Student: One aspartate stands out on this target, a DUF4259 domain-containing protein from Sebaldella: much of the nanobody's CDR2 loop gathers around it.

The target sequence is: MGAWGVRALDSDEGLDVFDEFTDYCIENDEIKMGDLLEHFKETGFLPEKPEEIDFLYDHTVMVLAELLEEYHKNGKVIINYENDDDEDIEEEITNISFDKENVSFLIEQISDILKPKDEMHETYELWEDSDSFQEWKEHNLVLLKTLKEIKDNL

The starting nanobody is: QVQLQESGGGLVQAGGSLRLSCAASGRTSRLKTTGWFRQAPGKEREFVATVWLRSGNTVYADFVKGRFTLSRDNAKNMVYLQMNSLKPEDTAVYYCGARPRAIVLKSEEYVDYWGQGTQVTVSS

Predicted complex (target, then binder):
Amino acid sequence: MGAWGVRALDSDEGLDVFDEFTDYCIENDEIKMGDLLEHFKETGFLPEKPEEIDFLYDHTVMVLAELLEEYHKNGKVIINYENDDDEDIEEEITNISFDKENVSFLIEQISDILKPKDEMHETYELWEDSDSFQEWKEHNLVLLKTLKEIKDNL
Amino acid sequence: QVQLQESGGGLVQAGGSLRLSCAASGRTSRLKTTGWFRQAPGKEREFVATVWLRSGNTVYADFVKGRFTLSRDNAKNMVYLQMNSLKPEDTAVYYCGARPRAIVLKSEEYVDYWGQGTQVTVSS
């Protein structure tokens, strides 16, 4: 039904994105951000037509930014899943690669999400009406700052 | 391990409405997406709509956007396709499909479980 924190990963939509990120990591030896972005377009998490805006697409972008921040700070992202024998598996993902174009895409999309004049982004409108709006906004501004630092060091 | 059963098909005049249902039974707790496909005679099965069961988010094929609404009721393990403003070209067998992965079911190769199908016929 919604969110239990200000991170995109603290939401139903964010968990759907993270579930697919997890499955992608299980199926691929290397995690190239460009290929992952294309995969998300093919699987309904990002628009095939660049002008389309959607609440789920916003969460895909925000989740990817949150994961890239984690990767940047820790050198890894942790995934959790059940295998075919119903065993809980925890894995460290240390082989994510990305370029300036990938990071610029995330920066542009998050910047668009945060624009109060952009009436097409339902995400901003929903958070603006909540008690957590300032926390949510600050969280995403920190993400943007981190992404810009990552981009500058590539 | 998962069985899917469609219902709600039938004959309707152009401009009319039908509501299709997909009931899931068995080990349904791992299902993450459910969707609808359709197959007209002599054509390949084509994507209609997908719903993510956790979030309720939906994706529609371009040809049905605005006319069809997909929803779910997780307590009943049901998914519904409300079809409005039906056209003769919507005539097809409609299948529900599901899988334990959170992706849109845009191609039949992505579907792990299929129902038997329900006929929808739209007369002009």
């Amino acid at each position: 039904m919604g969110a239990w924190g200000v991170r995109a990963l603290d939401s139903d939509e964010g968990l759907d994105v993270f579930d697919e990120f997890t499955d992608y990591c299980i199926e691929n030896d290397e995690i190239k951000m460009g290929d992952l972005l294309e995969h998300f377009k093919e699987t309904g998490f990002l628009p095939e037509k660049p002008e389309e805006i959607d609440f789920l697409y916003d969460h895909t972008v925000m989740v990817l930014a949150e994961l890239l921040e984690e990767y940047h700070k820790n050198g890894k992202v942790i995934i959790n899943y059940e295998n075919d024998d119903d065993e809980d598996i925890e894995e460290e993902i240390t082989n994510i690669s990305f370029d300036k174009e990938n990071v610029s895409f995330l920066i542009e999309q998050i910047s668009d999400i945060l624009k109060p004049k952009d009436e097409m982004h339902e995400t901003y409108e929903l958070w603006e009406d909540s008690d957590s709006f300032q926390e949510w906004k600050e969280h995403n501004l920190v993400l943007l700052k981190t992404l810009k630092e990552i981009k500058d060091n590539l | 391990q998962v069985q899917l059963q469609e219902s709600g098909g039938g004959l309707v005049q152009a401009g009319g409405s039908l509501r299709l249902s997909c009931a899931a039974s068995g080990r349904t707790s791992r299902l993450k997406t459910t969707g609808w496909f359709r197959q007209a005679p002599g054509k390949e099965r084509e994507f209609v709509a997908t719903v993510w069961l956790r979030s309720g988010n939906t994706v529609y094929a371009d040809f049905v956007k605005g006319r069809f609404t997909l929803s779910r009721d997780n307590a009943k393990n049901m998914v519904y396709l409300q079809m409005n403003s039906l056209k003769p070209e919507d005539t097809a067998v409609y299948y529900c499909g599901a899988r334990p992965r959170a992706i849109v079911l845009k191609s039949e190769e992505y579907v792990d479980y299929w129902g038997q199908g329900t006929q929808v016929t739209v007369s002009s």

Tutor: That is target D16, numbering sequentially along each chain rather than by an antibody scheme. It lies in an acidic helical patch, near the target's hydrophobic F45 and L56. Every structure here, and every gain, loss or tie, is computed rather than measured. Each mutant is compared with the baseline, the best design so far.

Student: Binder R101, in CDR3, forms salt bridges with target E20, D23 and E27. Does R101Y help or hurt?

Tutor: It hurts badly in the prediction. The mutant has no reliable pose, so its contacts are unknown. Tyrosine presumably cannot replace a positive charge amid those carboxylates.

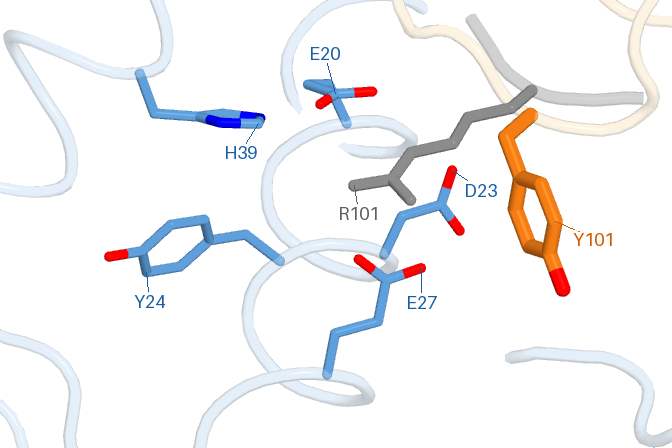
R101Y near target E20, D23 and E27, with the old side chain gray, the new one orange and target residues blue. These views use one predicted model apiece and draw its polar contacts as dashes; only those that persist from model to model count as bonds in the text.

Student: Neighbouring binder A102 only grazes target D16, D19, E20 and F45. Would you expect A102L, with R101L at the salt-bridging position, to help engagement?

Tutor: No, it is expected to hinder engagement greatly. Again no dependable pose emerges. Lost charge and added bulk could both contribute, but this pair cannot separate them.

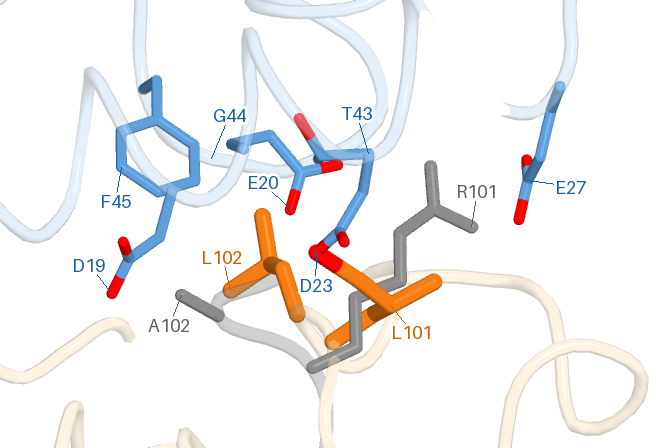
R101L and A102L near target D19, E20, D23, E27 and F45.

Student: Is A102N alone, at that lightly touching position, likely to strengthen binding?

Tutor: No, it is predicted to weaken it. The asparagine hydrogen-bonds to target D16, including its backbone, and rests against D16 and F45. Those contacts don't explain the loss, though crowding might.

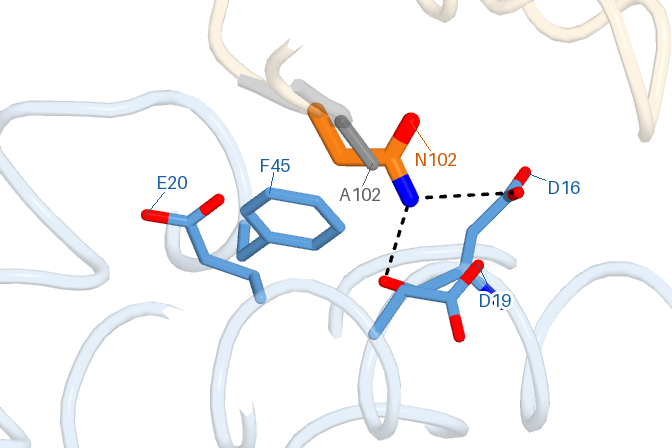
A102N beside target D16, D19, E20 and F45.

Student: In CDR2, binder N57 leans on target L56. How's binding affected by N57S?

Tutor: Positively, as modelled, so N57S joins the baseline. Serine still touches L56, and binder S55 gains a backbone hydrogen bond with target D16. The smaller side chain may let the loop settle against the helix.

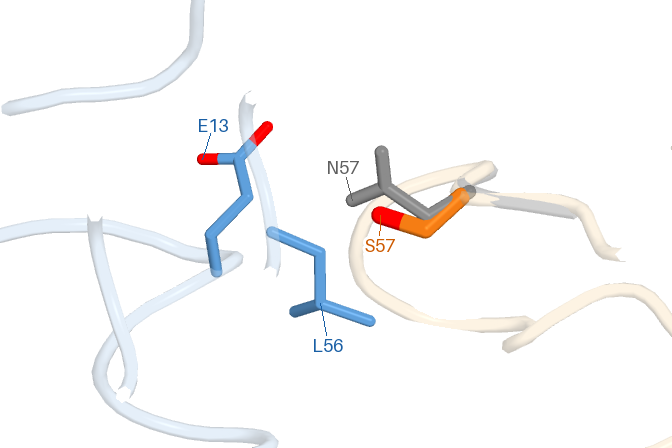
N57S with target E13 and L56.

Student: Binder S29 in CDR1 and R99 in CDR3 have no lasting contact with the target. Are S29D and R99N together likely to make the binder stickier?

Tutor: Yes, it is predicted to be stickier, and both mutations carry forward. Neither new residue holds a steady target contact, so the contacts offer no explanation, and neither mutation can take the credit alone.

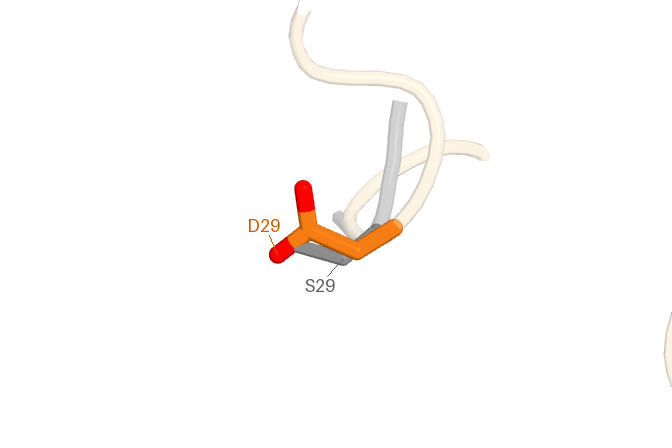
S29D, with no target residue near enough to draw.

Student: Binder A102 now brushes target D16, E20 and F45. Would you categorise A102M as affinity-enhancing, affinity-reducing or affinity-neutral?

Tutor: Strongly affinity-reducing, by the computed estimate. Methionine lies against target D16, D19 and F45. Since polar and hydrophobic replacements both lose, I infer that there is little room here for more than alanine.

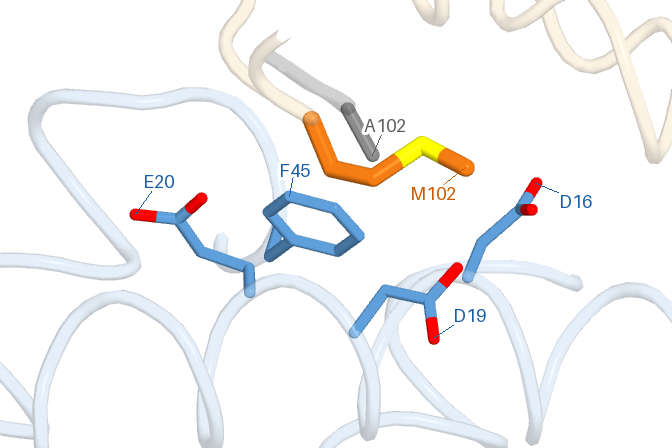
A102M among target D16, D19, E20 and F45.

Student: Binder W52, in CDR2, rests on target D16, G44, F45 and L56, while binder I103, in CDR3, meets target E20 and T43. Does W52N with I103K help or hurt?

Tutor: It is predicted to hurt severely, and no trustworthy pose remains. Both mutations replace hydrophobic side chains, which probably costs packing, though their shares are unknown. Adding a positive charge is evidently no guarantee, even against an acidic site.

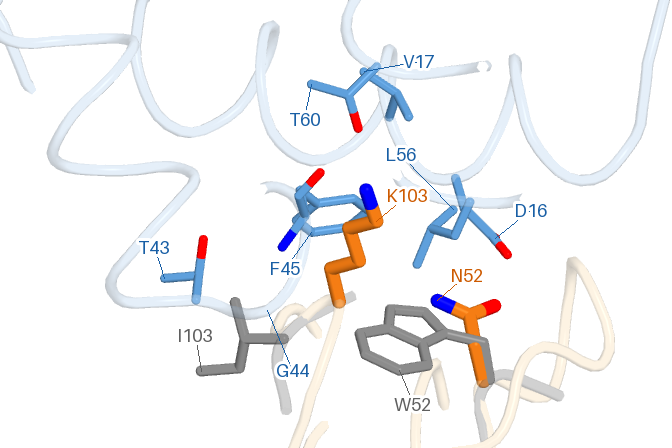
W52N and I103K, overlaid on the earlier design's pose, near target D16, T43, G44, F45 and L56.

Student: Binder R30, in CDR1, pairs with target E82 and D86 in the strands, and binder R101 with target E20, D23 and E27. Would you expect R30T plus R101N to help engagement?

Tutor: No, predicted engagement falls sharply. The mutant cannot be placed with confidence, plausibly because it loses charge pairing at separate acidic patches. This doesn't show how much R30 matters by itself.

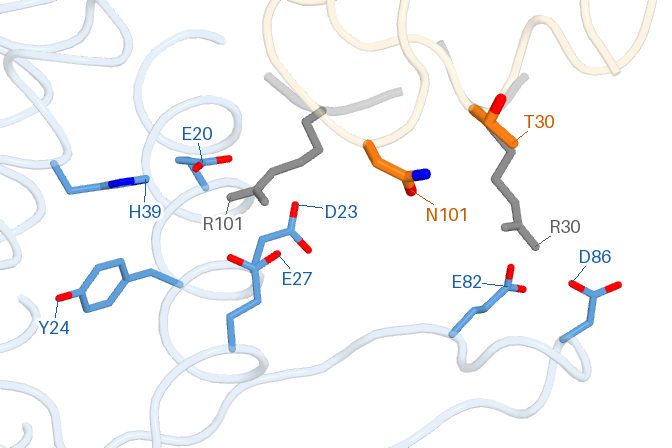
R30T and R101N, overlaid on the earlier design's pose, with target E20, D23, E27, E82 and D86.

Student: Binder S55, in CDR2, sits against target D12 and E13 and hydrogen-bonds to D16. Is S55T likely to strengthen binding?

Tutor: No, it is predicted to weaken it greatly, leaving the pose uncertain. Threonine keeps the hydroxyl but adds a methyl group. So close to the helix, that branch may clash or turn the hydroxyl away from D16.

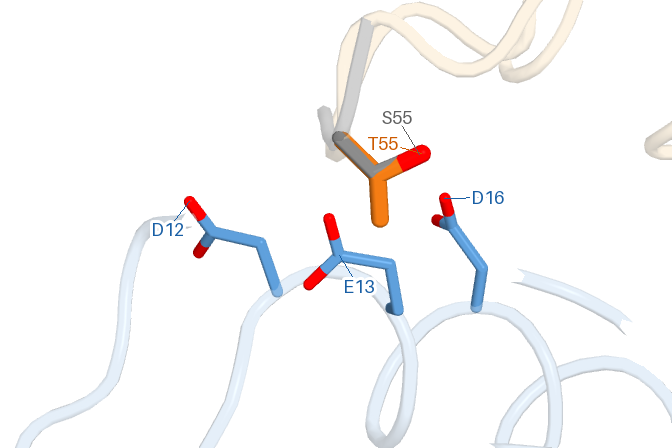
S55T, overlaid on the earlier design's pose, beside target D12, E13 and D16.

Student: Binder V104, in CDR3, makes a backbone-to-backbone hydrogen bond with target T43 and nestles against T43 and G44. How's binding affected by V104A?

Tutor: Positively, the prediction says, and V104A enters the baseline. The backbone bond survives while the packing disappears. That suggests the main chain does the useful work, and valine's branches may get in the way.

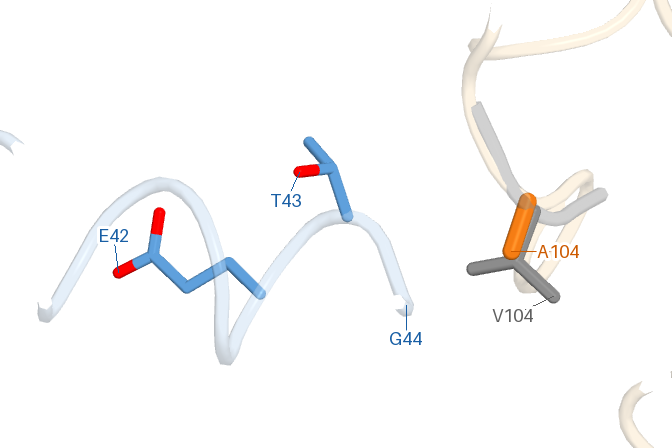
V104A next to target E42, T43 and G44.

Student: Binder R54, in CDR2, lies along target D12, L15 and D16, hydrogen-bonds to L15's backbone, and forms salt bridges with D16 and D19. Is R54Y likely to make the binder stickier?

Tutor: No, it is expected to be less sticky. Tyrosine covers the same stretch and hydrogen-bonds to target D12, but the salt bridges and the bond to L15 vanish. Packing apparently cannot make up for them.

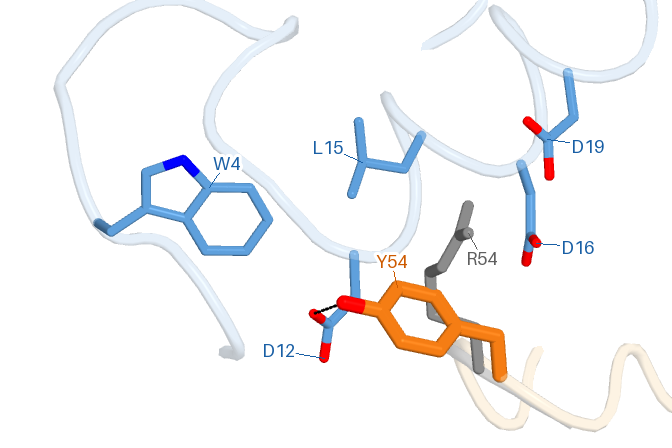
R54Y with target D12, L15, D16 and D19.

Student: Binder K106, in CDR3, forms a salt bridge with target E48. How would you categorise K106E combined with R54N, which replaces the arginine bridging target D16 and D19?

Tutor: As affinity-reducing, by a large predicted margin. Binder N54 hydrogen-bonds to target D16 and the backbone of D12, while binder E106 only skims target E42 and G44. Both positions lose their salt bridges, and the acidic surface may repel the glutamate. The blame cannot be divided.

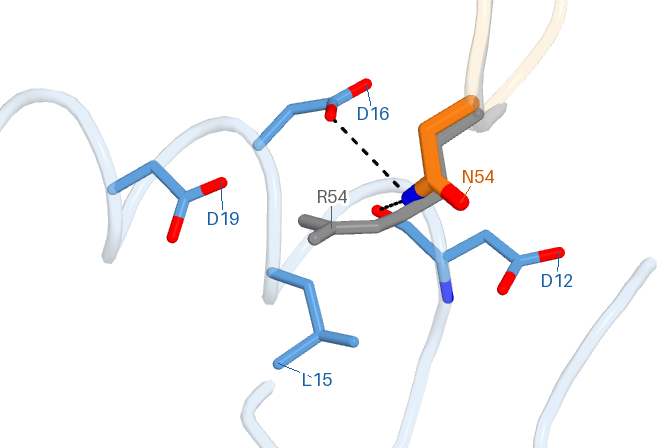
R54N near target D12, L15, D16 and D19.

Student: Binder A104 holds that backbone bond to target T43. Does A104S help or hurt?

Tutor: Neither: predicted binding is about the same, so alanine stays. Serine keeps the bond, and binder K106 gains a hydrogen bond to the backbone of target K41. Either small side chain seems to suit a contact made by the main chain.

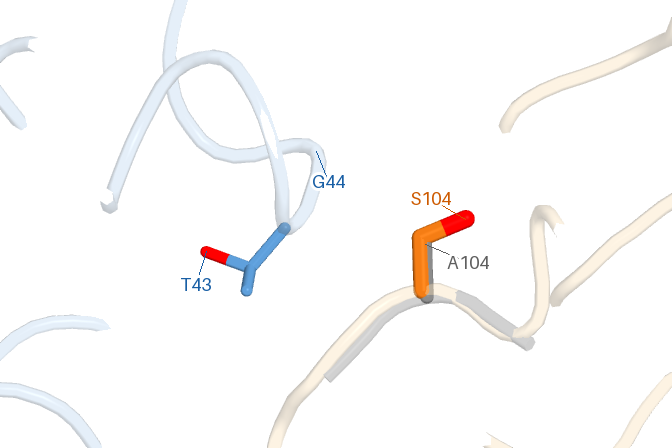
A104S beside target T43 and G44.

Student: Binder K32, in CDR1, pairs with target D19, and binder R101 still pairs with target E20, D23 and E27. Would you expect K32R with R101Y to help engagement?

Tutor: No, the pair is predicted to hinder it. Binder R32 keeps the bridge to D19, whereas Y101 merely rests on target D23. The lost salt bridges are the likelier cause, given how R101Y fares in the starting design.

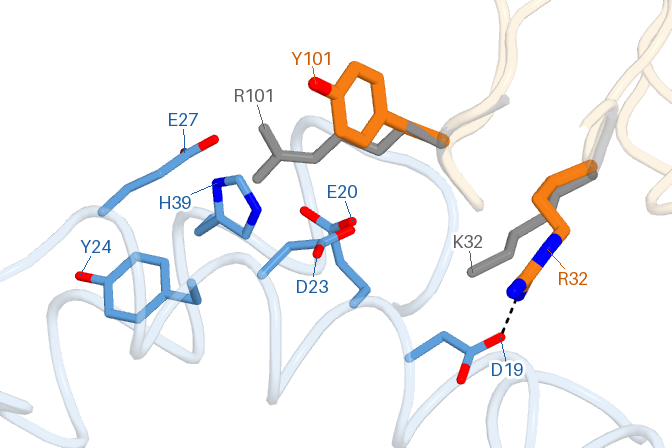
K32R and R101Y with target D19, E20, D23 and E27.

Student: Back at binder W52, lying over target D16, G44, F45 and L56, is W52Y likely to strengthen binding?

Tutor: No, modelled binding weakens. Tyrosine still meets D16, F45 and L56, and hydrogen-bonds to the backbones of target T43 and G44. Binder D62 also gains a salt bridge with target K49, and binder K106 a hydrogen bond to target K41's backbone. Tryptophan's broader ring may be worth more than these polar additions, which must compete with water.

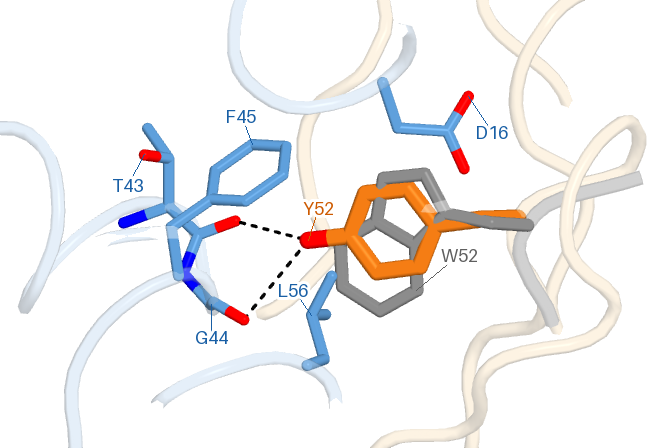
W52Y among target D16, T43, G44, F45 and L56.

Student: How would you categorise K32R alone, at the binder lysine that pairs with target D19?

Tutor: Roughly affinity-neutral in the prediction, so lysine stays. Arginine makes the same salt bridge, suggesting either positive residue serves. This also points to R101Y as the source of their combined loss.

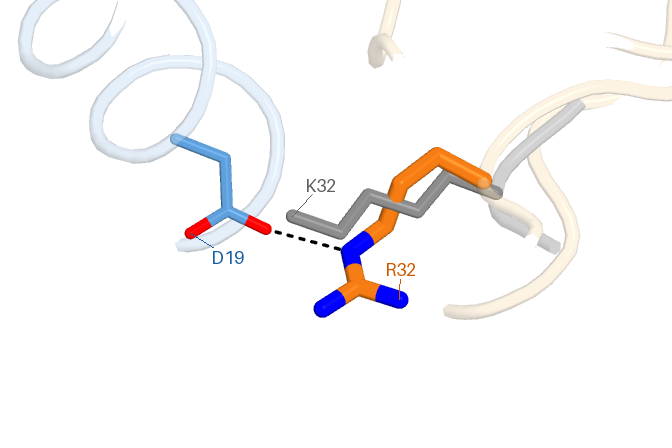
K32R facing target D19.

Student: Which design comes out best overall?

Tutor: The one carrying S29D, N57S, R99N and V104A. It is predicted to be far better than the start, with a confidently modelled interface.

Its sequence is: QVQLQESGGGLVQAGGSLRLSCAASGRTDRLKTTGWFRQAPGKEREFVATVWLRSGSTVYADFVKGRFTLSRDNAKNMVYLQMNSLKPEDTAVYYCGANPRAIALKSEEYVDYWGQGTQVTVSS

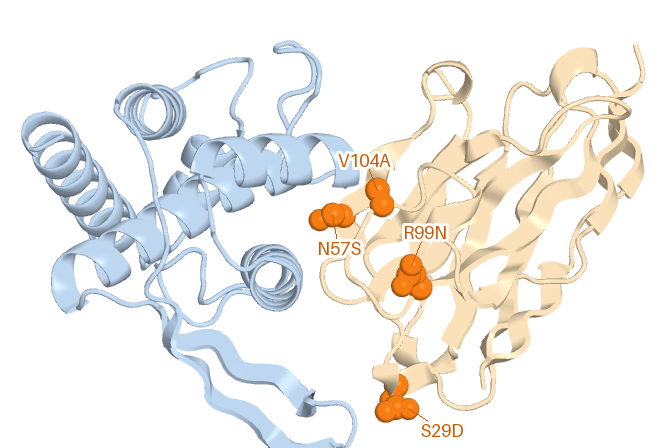
The whole final complex, with the target pale blue, the binder pale orange and side chains that differ from the start as orange spheres.

Student: So what does this target want from a binder?

Tutor: The predictions favor positive side chains placed against its acids: binder R101 at target E20, D23 and E27, binder R54 at target D16 and D19, and lysine or arginine at binder position 32 for D19. Binder R30 reaches target E82 and D86, and binder K106 reaches target E48, though neither is tested alone.

For packing, they favor tryptophan at binder position 52, over target F45 and L56. Binder I103 stays against target E20 and T43, but its individual worth is unknown. Where the loops approach closely, small binder residues do best: serine at 55 and 57, alanine at 102, and alanine or serine at 104, keeping the backbone bond to target T43.

They disfavor removing the charge at binder position 54 or 101, shrinking the ring at 52, and enlarging 55 or 102, even when a replacement offers new contacts.